The starting design is a nanobody modelled against a carboxypeptidase regulatory-like domain-containing protein from Pirellulaceae, possibly a single domain of it. The structures here are computed rather than measured, so every effect on binding is a prediction.

Target sequence: MLAGCEEAKPGLKGVQGKVTVDGQPAPEGSQVSFNLVGGSYSFTTRTSATGEYSYLPPPQAPLEAGEYEVAVLPPPSQTTTDETGLSIEVKTKGAPKNYGKFSDPKSSGIKATLGGEVITLDIAVET

Starting nanobody: QVQLQESGGGLEQPGGSLRLSCATSGVSVTLLDMGWYRQAPGKQRELVATFLTDGRTYYADFVEGRFTISRDNAKNTVYLQMNGLRPEDTAVYYCHAKLTLKEYQVDAFYWGQGTQVTVSS

Structure prediction before any mutation:
């Protein structure tokens, strides 16, 4: 199953893991949002075709250390640019809007402490 | 570490002007999609203006040409010039930055602490 499961290297900061939805790998491009508790920083990463995600921050944008609340959103059906130049998601008809409590960091019940060595955080979403 | 520090808020009369500043450290402003948001008591935070990495700017409809966002690369600072102030502009104004890390498929988001703008009624 985890052939090539990598040990965290000393001094690396970040997070990796996989997301399942009802026991199956999350659809490719599912969003995993990490929101610093009490802070003004967040980041969002996306799952691969196998439901895996990772973020090892580059030096120019170091990960802020602390406790994070985590949310998972389904992949956007389409992306387009609005009048502000920011990307917006266009929902595909029939796609789930979100994953209920798991799509809100305050209600998901998923937390992680980041900023030390890389951690592995596997997330199981139930719909 | 990326930090955003707002300044320039205060109390003003209707029709008056203020200039907000967002001093940025830890990354060049030229790599960021910068924006100003505002939040009045009991309301949701709303977009005011954006200044994209490629220099394009956008404004919310309620701005009605009264505000101008600009970027000073040498000072690593973004400004919001606010003219023709109205009482409904009263809010906390937040600087926001989005850093897109395409190689990582990650977006990072940063907020300032906010600066209060009050326009007397």
């Amino acid at each position: 199953m985890l052939a090539g499961c990598e040990e965290a290297k000393p001094g690396l900061k970040g997070v990796q893991g996989k997301v399942t939805v009802d026991g199956q790998p999350a659809p490719e491009g599912s969003q995993v949002s990490f929101n610093l508790v009490g802070g003004s920083y967040s980041f969002t990463t996306r799952t691969s075709a196998t439901g895996e995600y990772s973020y090892l921050p580059p030096p120019q944008a170091p990960l802020e250390a602390g406790e994070y609340e985590v949310a998972v959103l389904p992949p956007p059906s389409q992306t387009t640019t609005d009048e502000t130049g920011l990307s917006i998601e266009v929902k595909t008809k029939g796609a789930p809007k979100n994953y209920g409590k798991f799509s809100d960091p305050k209600s998901s019940g998923i937390k992680a402490t980041l900023g030390g060595e890389v951690i592995t955080l596997d997330i199981a979403v139930e719909t | 570490q990326v930090q955003l520090q707002e300044s320039g808020g205060g109390l003003e009369q209707p029709g008056g002007s203020l200039r907000l500043s967002c001093a940025t450290s830890g990354v060049s402003v030229t790599l960021l999609d910068m924006g100003w948001y505002r939040q009045a008591p009991g309301k949701q935070r709303e977009l005011v203006a954006t200044f994209l990495t490629d220099g394009r700017t956008y404004y919310a409809d309620f701005v009605e040409g009264r505000f101008t966002i600009s970027r000073d690369n040498a000072k690593n600072t973004v400004y919001l010039q606010m003219n023709g102030l109205r009482p409904e502009d009263t809010a906390v104004y937040y600087c926001h930055a989005k850093l897109t890390l395409k190689e990582y498929q990650v977006d990072a988001f940063y907020w300032g602490q906010g600066t209060q703008v009050t326009v007397s009624s």

Numbering runs sequentially along each chain, not by an antibody scheme. The binder lays CDR3 alongside a target strand: its D107, F109 and framework W111 form backbone hydrogen bonds with target T44, S42 and S40, respectively. Binder L101, Y104, V106 and Y110 rest against a largely hydrophobic surface made of target Y41, F43, T45, Y55 and P58. Farther out, binder Y58 meets target T84, and binder Q1 meets target E64. Each design below mutates the incumbent, the best binder so far.

The first design changes L to P at position 99 and D to V at position 107, both in CDR3. L99 grazes target A61, while D107 pairs with the T44 backbone and forms a salt bridge with R46. These changes greatly decrease predicted affinity. No reliable binding arrangement emerges; proline may distort the loop, but the mutations cannot be judged separately.

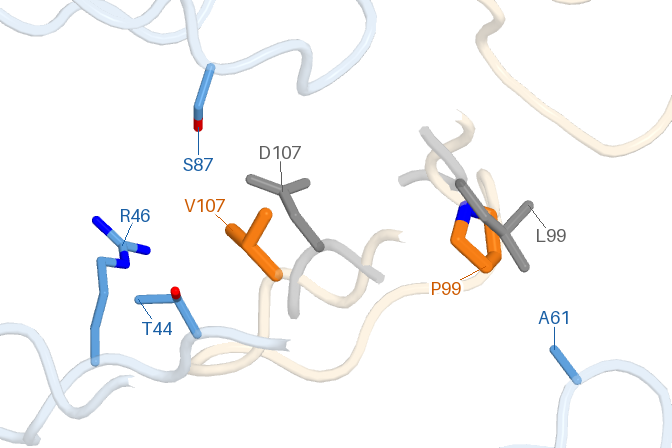
D107V and L99P near target T44, R46 and A61, with old side chains gray, new ones orange and target residues blue. The close-ups each come from a single predicted structure, whose polar contacts are dashed; the text counts only contacts that most of the models share.

The next design changes CDR3 from L to N at position 99, L to F at 101 and Y to A at 110. L99 skims target A61, L101 lies against Y55 and P58, and Y110 against Y41. Here's the takeaway: predicted binding deteriorates sharply. The binder cannot be placed with confidence, perhaps because so much of its hydrophobic face changes together.

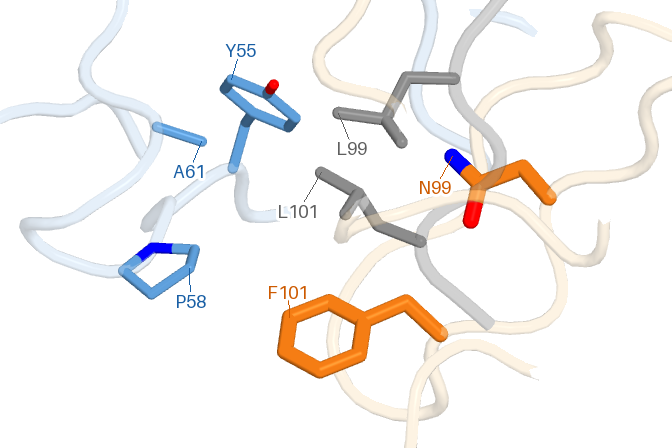
L101F and L99N near target Y55, P58 and A61.

Next come L to S at position 52 in CDR2, D to T at 107 and A to E at 108. L52 brushes target T84 through L86, D107 engages T44 and R46, and A108 lightly contacts Y41 through F43. Set against the incumbent, this variant is predicted to be a far weaker binder. Its placement is uncertain, but a charged glutamate beside aromatic rings is a plausible liability.

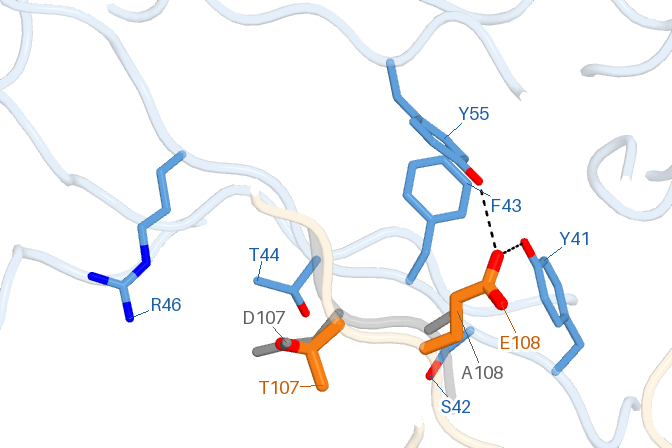
D107T and A108E near target Y41, F43, T44 and R46.

Another design changes only A to V at position 108, where the alanine just reaches target Y41, S42 and F43. The modelled interaction benefits, and this becomes the incumbent. V108 now sits against Y41. Valine adds a little hydrophobic bulk and favors strand conformations, both of which probably suit this spot.

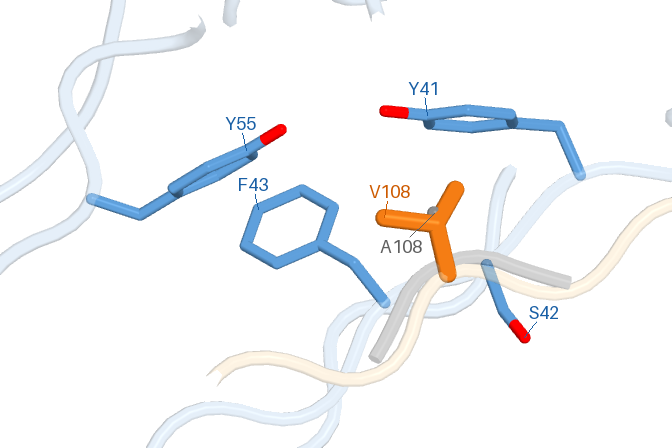
A108V near target Y41, S42, F43 and Y55.

The following design changes L to A at position 52, Y to I at 58 and L to G at 101. In the incumbent, L52 contacts target G85, Y58 of CDR2 covers E83 and T84, and L101 covers Y55 and P58. The changes cut predicted affinity steeply. A52 and G101 lose hold of the target, and I58 keeps only T84. Binder L31 gains target Q60, while W111 stops resting on S40. Leaving the Y55 and P58 patch without its leucine is a likely cost.

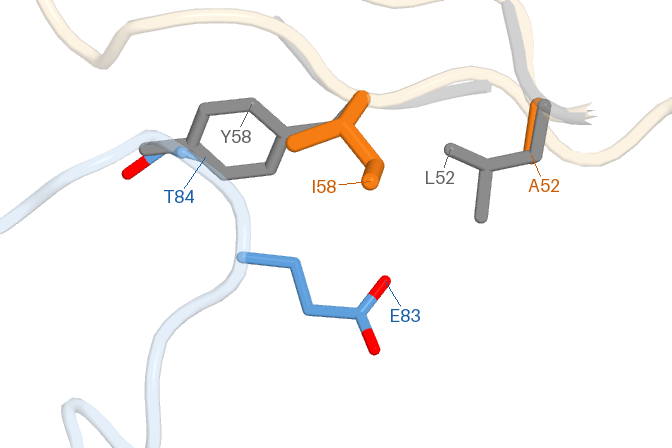
Y58I and L52A near target E83 and T84, with the old binder laid onto the new pose.

Next are L to Y at position 101, D to G at 107 and F to S at 109. L101 contacts target Y55 and P58, D107 engages T44 and R46, and F109 pairs with the S42 backbone. The takeaway is that computed binding deteriorates badly. The complex is too uncertain to read, though glycine and serine may leave the pairing strand too flexible.

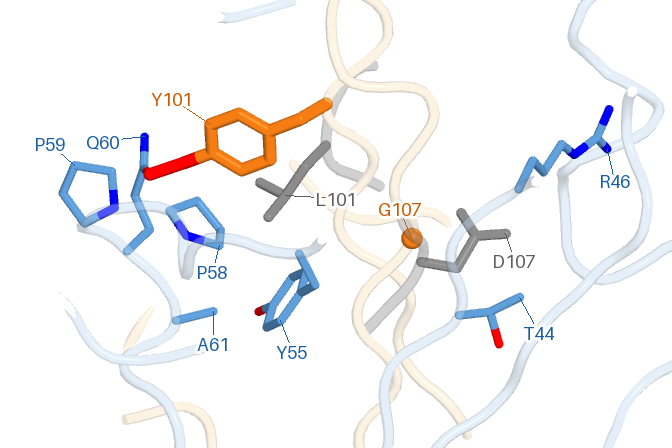
L101Y and D107G near target T44, R46, Y55 and P58.

One design changes just V to P at position 108, replacing the side chain against target Y41. This variant is expected to bind much more weakly than the incumbent. No dependable pose is found. Proline restricts the backbone and lacks an amide hydrogen, so it probably disrupts the strand between the pairing residues 107 and 109.

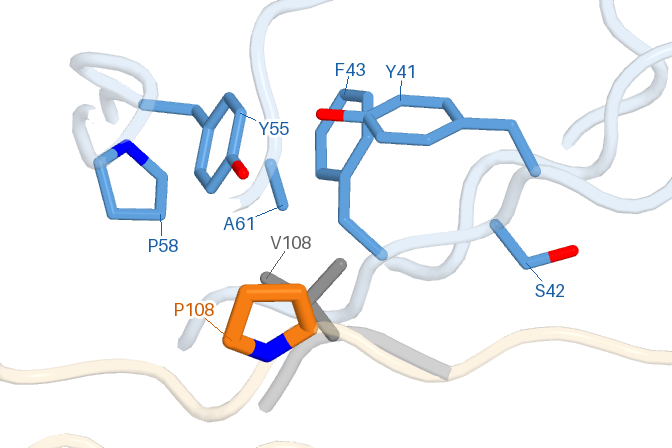
V108P near target Y41, S42, F43 and Y55.

The next design combines L to G at position 52, which contacts target G85, with V to P at 108, which contacts Y41. The predicted interaction suffers heavily. The binder again has no trustworthy placement, and the proline alone is enough to account for that.

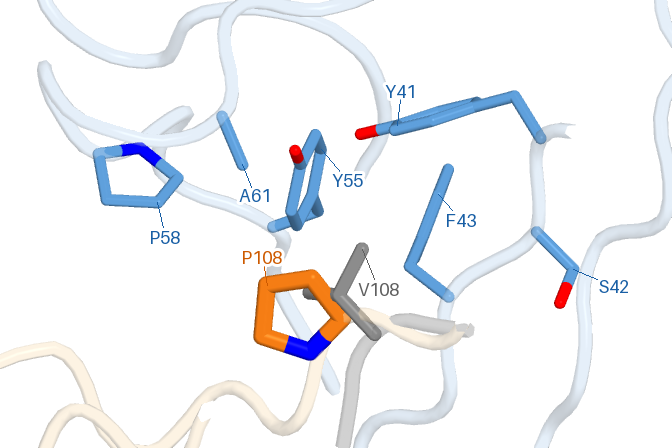
V108P near target Y41, F43, P58 and A61.

Then come D to Y at position 33 in CDR1 and V to D at 108. D33 grazes target L86, and V108 lies against Y41. The pair greatly decreases modelled affinity. The pose is unresolved, but aspartate, like the earlier glutamate, may place charge where a nonpolar group fits better.

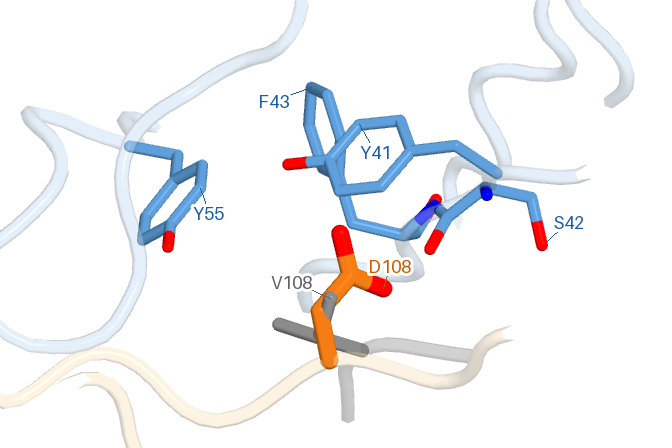
V108D near target Y41, F43 and Y55, with the variant laid onto the earlier design's pose.

Another design changes D to S at position 107, F to S at 109 and Y to T at 110. The old residues engage target T44 and R46, S42, and Y41, respectively. Here, predicted binding deteriorates steeply. Both serines keep their backbone hydrogen bonds, but the salt bridge goes and T110 only skims S40 and Y41. Binder L101 loses target Y55 and W111 loses its packing against S40, while Q1 gains P62. Backbone pairing appears insufficient without side-chain support.

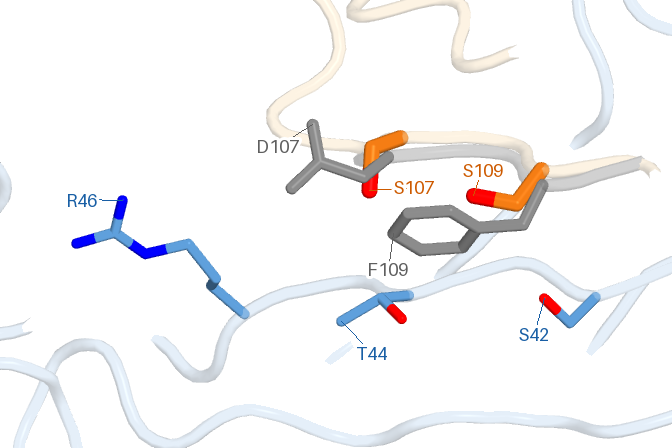
D107S and F109S near target S42, T44 and R46.

The following design changes V to T at position 106 and F to M at 109, both in CDR3. V106 rests on target T45 and Y55, and F109 pairs with S42. Set against the incumbent, the variant is a stronger predicted binder and takes its place. T106 contacts F43, T45 and Y55 and hydrogen-bonds to T45, while M109 keeps the pairing and reaches F43. Binder Q105 gains a backbone hydrogen bond to T45, and L52 leaves G85. Threonine plausibly helps by adding a hydroxyl to a valine-like shape, although neither mutation is tested alone.

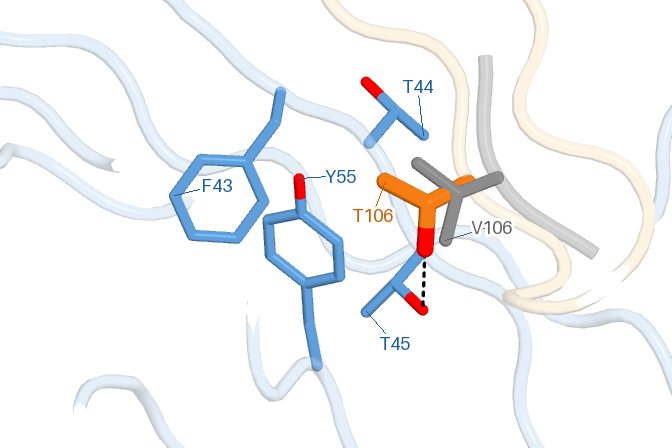
V106T near target F43, T44, T45 and Y55.

Next is L to G at position 52 alone, where the leucine now makes no consistent target contact. The modelled interaction is essentially unaffected, and the incumbent stays. Glycine makes no lasting contact either, so this side chain seems dispensable here.

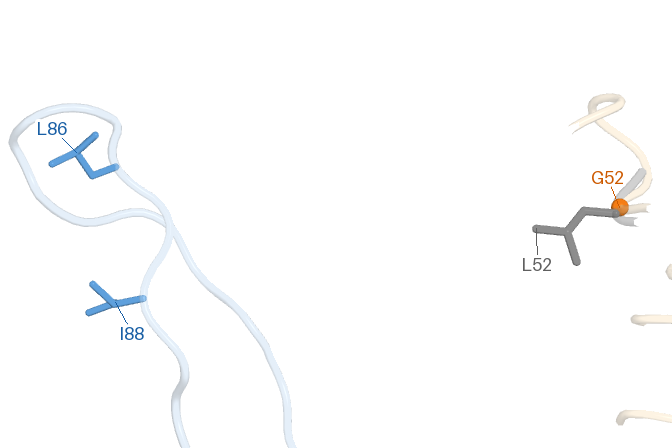
L52G near target L86 and I88.

The next design changes D to R at position 33, R to I at 56 in CDR2 and V to I at 108. Of these, only V108 consistently touches the target, at Y41. The changes decrease predicted affinity. I108 still meets Y41 and the other two remain unengaged, but binder M109 loses target F43. Isoleucine may be a little too large, though the other mutations could contribute.

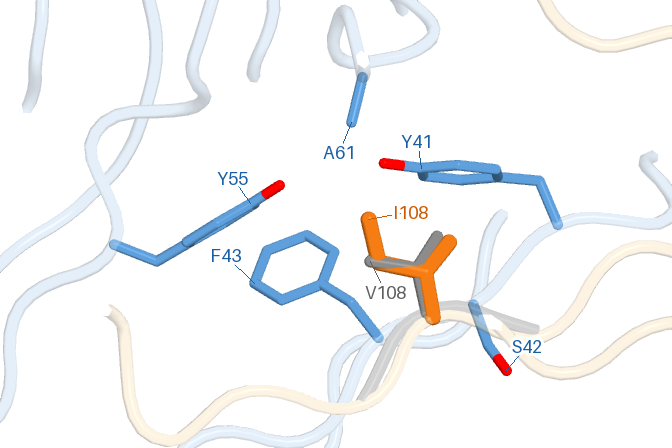
V108I near target Y41, F43, Y55 and A61.

Another design changes CDR3 from L to W at position 99, K to P at 102 and M to F at 109. L99 grazes target A61, K102 has no lasting contact, and M109 engages S42 and F43. The takeaway is that predicted binding improves, making this the incumbent. W99 spreads over Q60 and A61, P102 stays clear of the target, and F109 keeps S42 but gives up F43. The broad tryptophan ring may add useful surface and proline may steady the loop, but their shares are unknown.

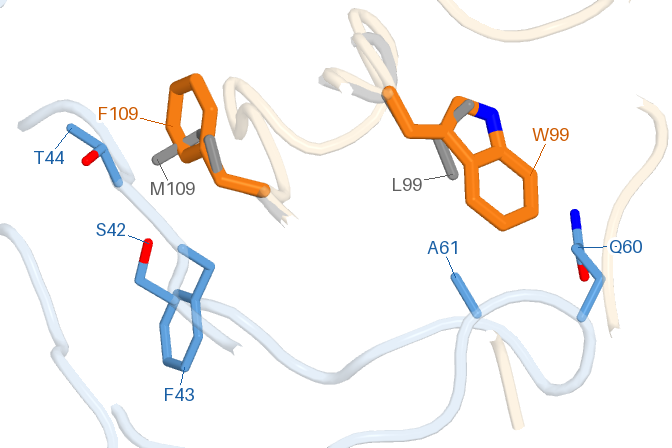
M109F and L99W near target S42, F43, Q60 and A61.

Then come T to S at position 50, R to I at 56 and Y to N at 58, all in CDR2. T50 brushes target T84, R56 brushes G85, and Y58 covers E83 and T84. This variant is predicted to bind about as well as the incumbent, which stays. None of the new residues holds a contact, suggesting that this target loop contributes little.

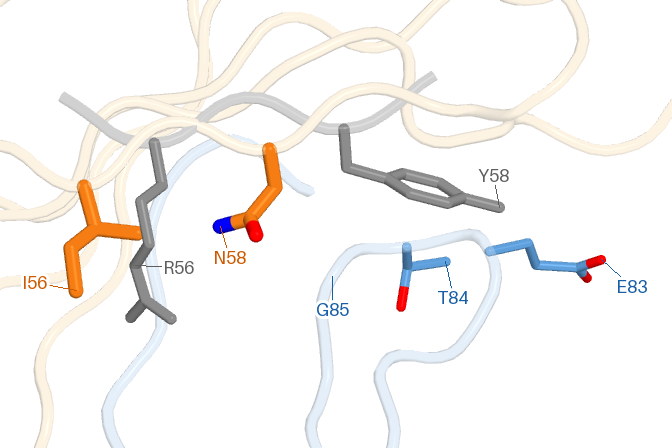
Y58N and R56I near target E83, T84 and G85.

The following design changes L to Y at position 101, V to N at 108 and F to R at 109. L101 contacts target Y55 and P58, V108 contacts Y41, and F109 pairs with S42. The computed interaction suffers greatly. N108 still touches Y41 and hydrogen-bonds to Y41 and Y55, and R109 keeps the pairing. However, Y101 retains only P58, and binder Q105 loses its backbone hydrogen bonds to target T45 and R46. The new polar contacts apparently cannot offset a poorer fit.

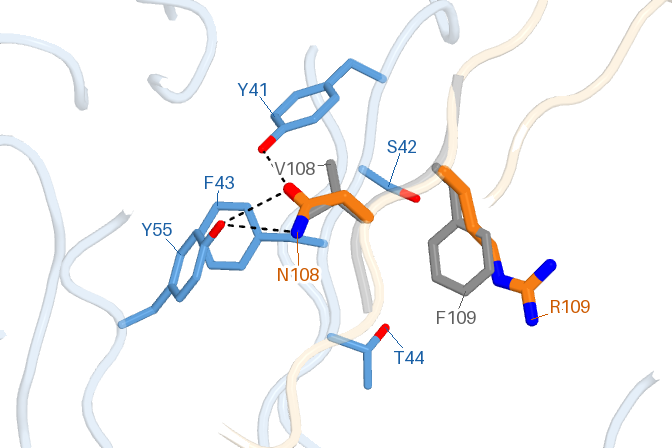
V108N and F109R near target Y41, S42, F43 and Y55.

Next are Y to K at position 58, which covers target E83 and T84, and D to T at 107, which engages T44 and R46. The changes do not appreciably alter predicted affinity, and the incumbent stays. K58 makes no sustained contact, and T107 keeps the T44 backbone bond without the salt bridge. In this background, the pairing seems to matter more than the charge.

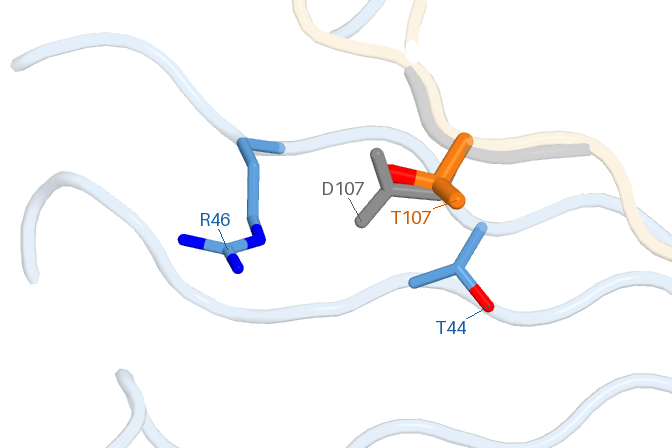
D107T near target T44 and R46.

The best design overall carries L to W at position 99, K to P at 102, V to T at 106 and A to V at 108, with position 109 back to its original F. It is predicted to bind far better than the start, and its interface is modelled with confidence.

Final nanobody: QVQLQESGGGLEQPGGSLRLSCATSGVSVTLLDMGWYRQAPGKQRELVATFLTDGRTYYADFVEGRFTISRDNAKNTVYLQMNGLRPEDTAVYYCHAKWTLPEYQTDVFYWGQGTQVTVSS

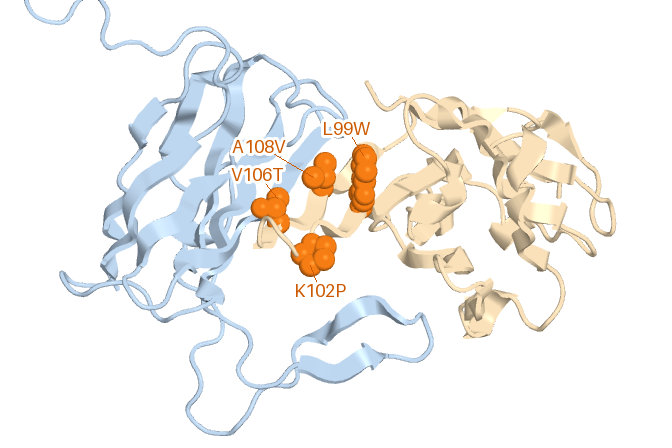
The final complex, with the target pale blue, the binder pale orange and side chains that differ from the start as orange spheres.

For this target, the predictions favor a CDR3 that pairs with the S40 to R46 strand through the backbones of binder positions 105, 107, 109 and 111. Position 108 prefers a compact hydrophobic side chain, with valine the best tried. Threonine at 106 suits the mixed surface of target F43, T45 and Y55. The best design also has L101 and Y104 over target Y55 and P58, Y110 against Y41, W99 over Q60 and A61, and a large nonpolar residue at 109, where both F and M serve.

The clearest thing to avoid is proline at 108. Charged or polar residues at 108 or 109, replacing L101 and shrinking Y110 all accompany large predicted losses, though always alongside other mutations. The D107 salt bridge and the CDR2 contacts look negotiable once the rest of CDR3 fits well.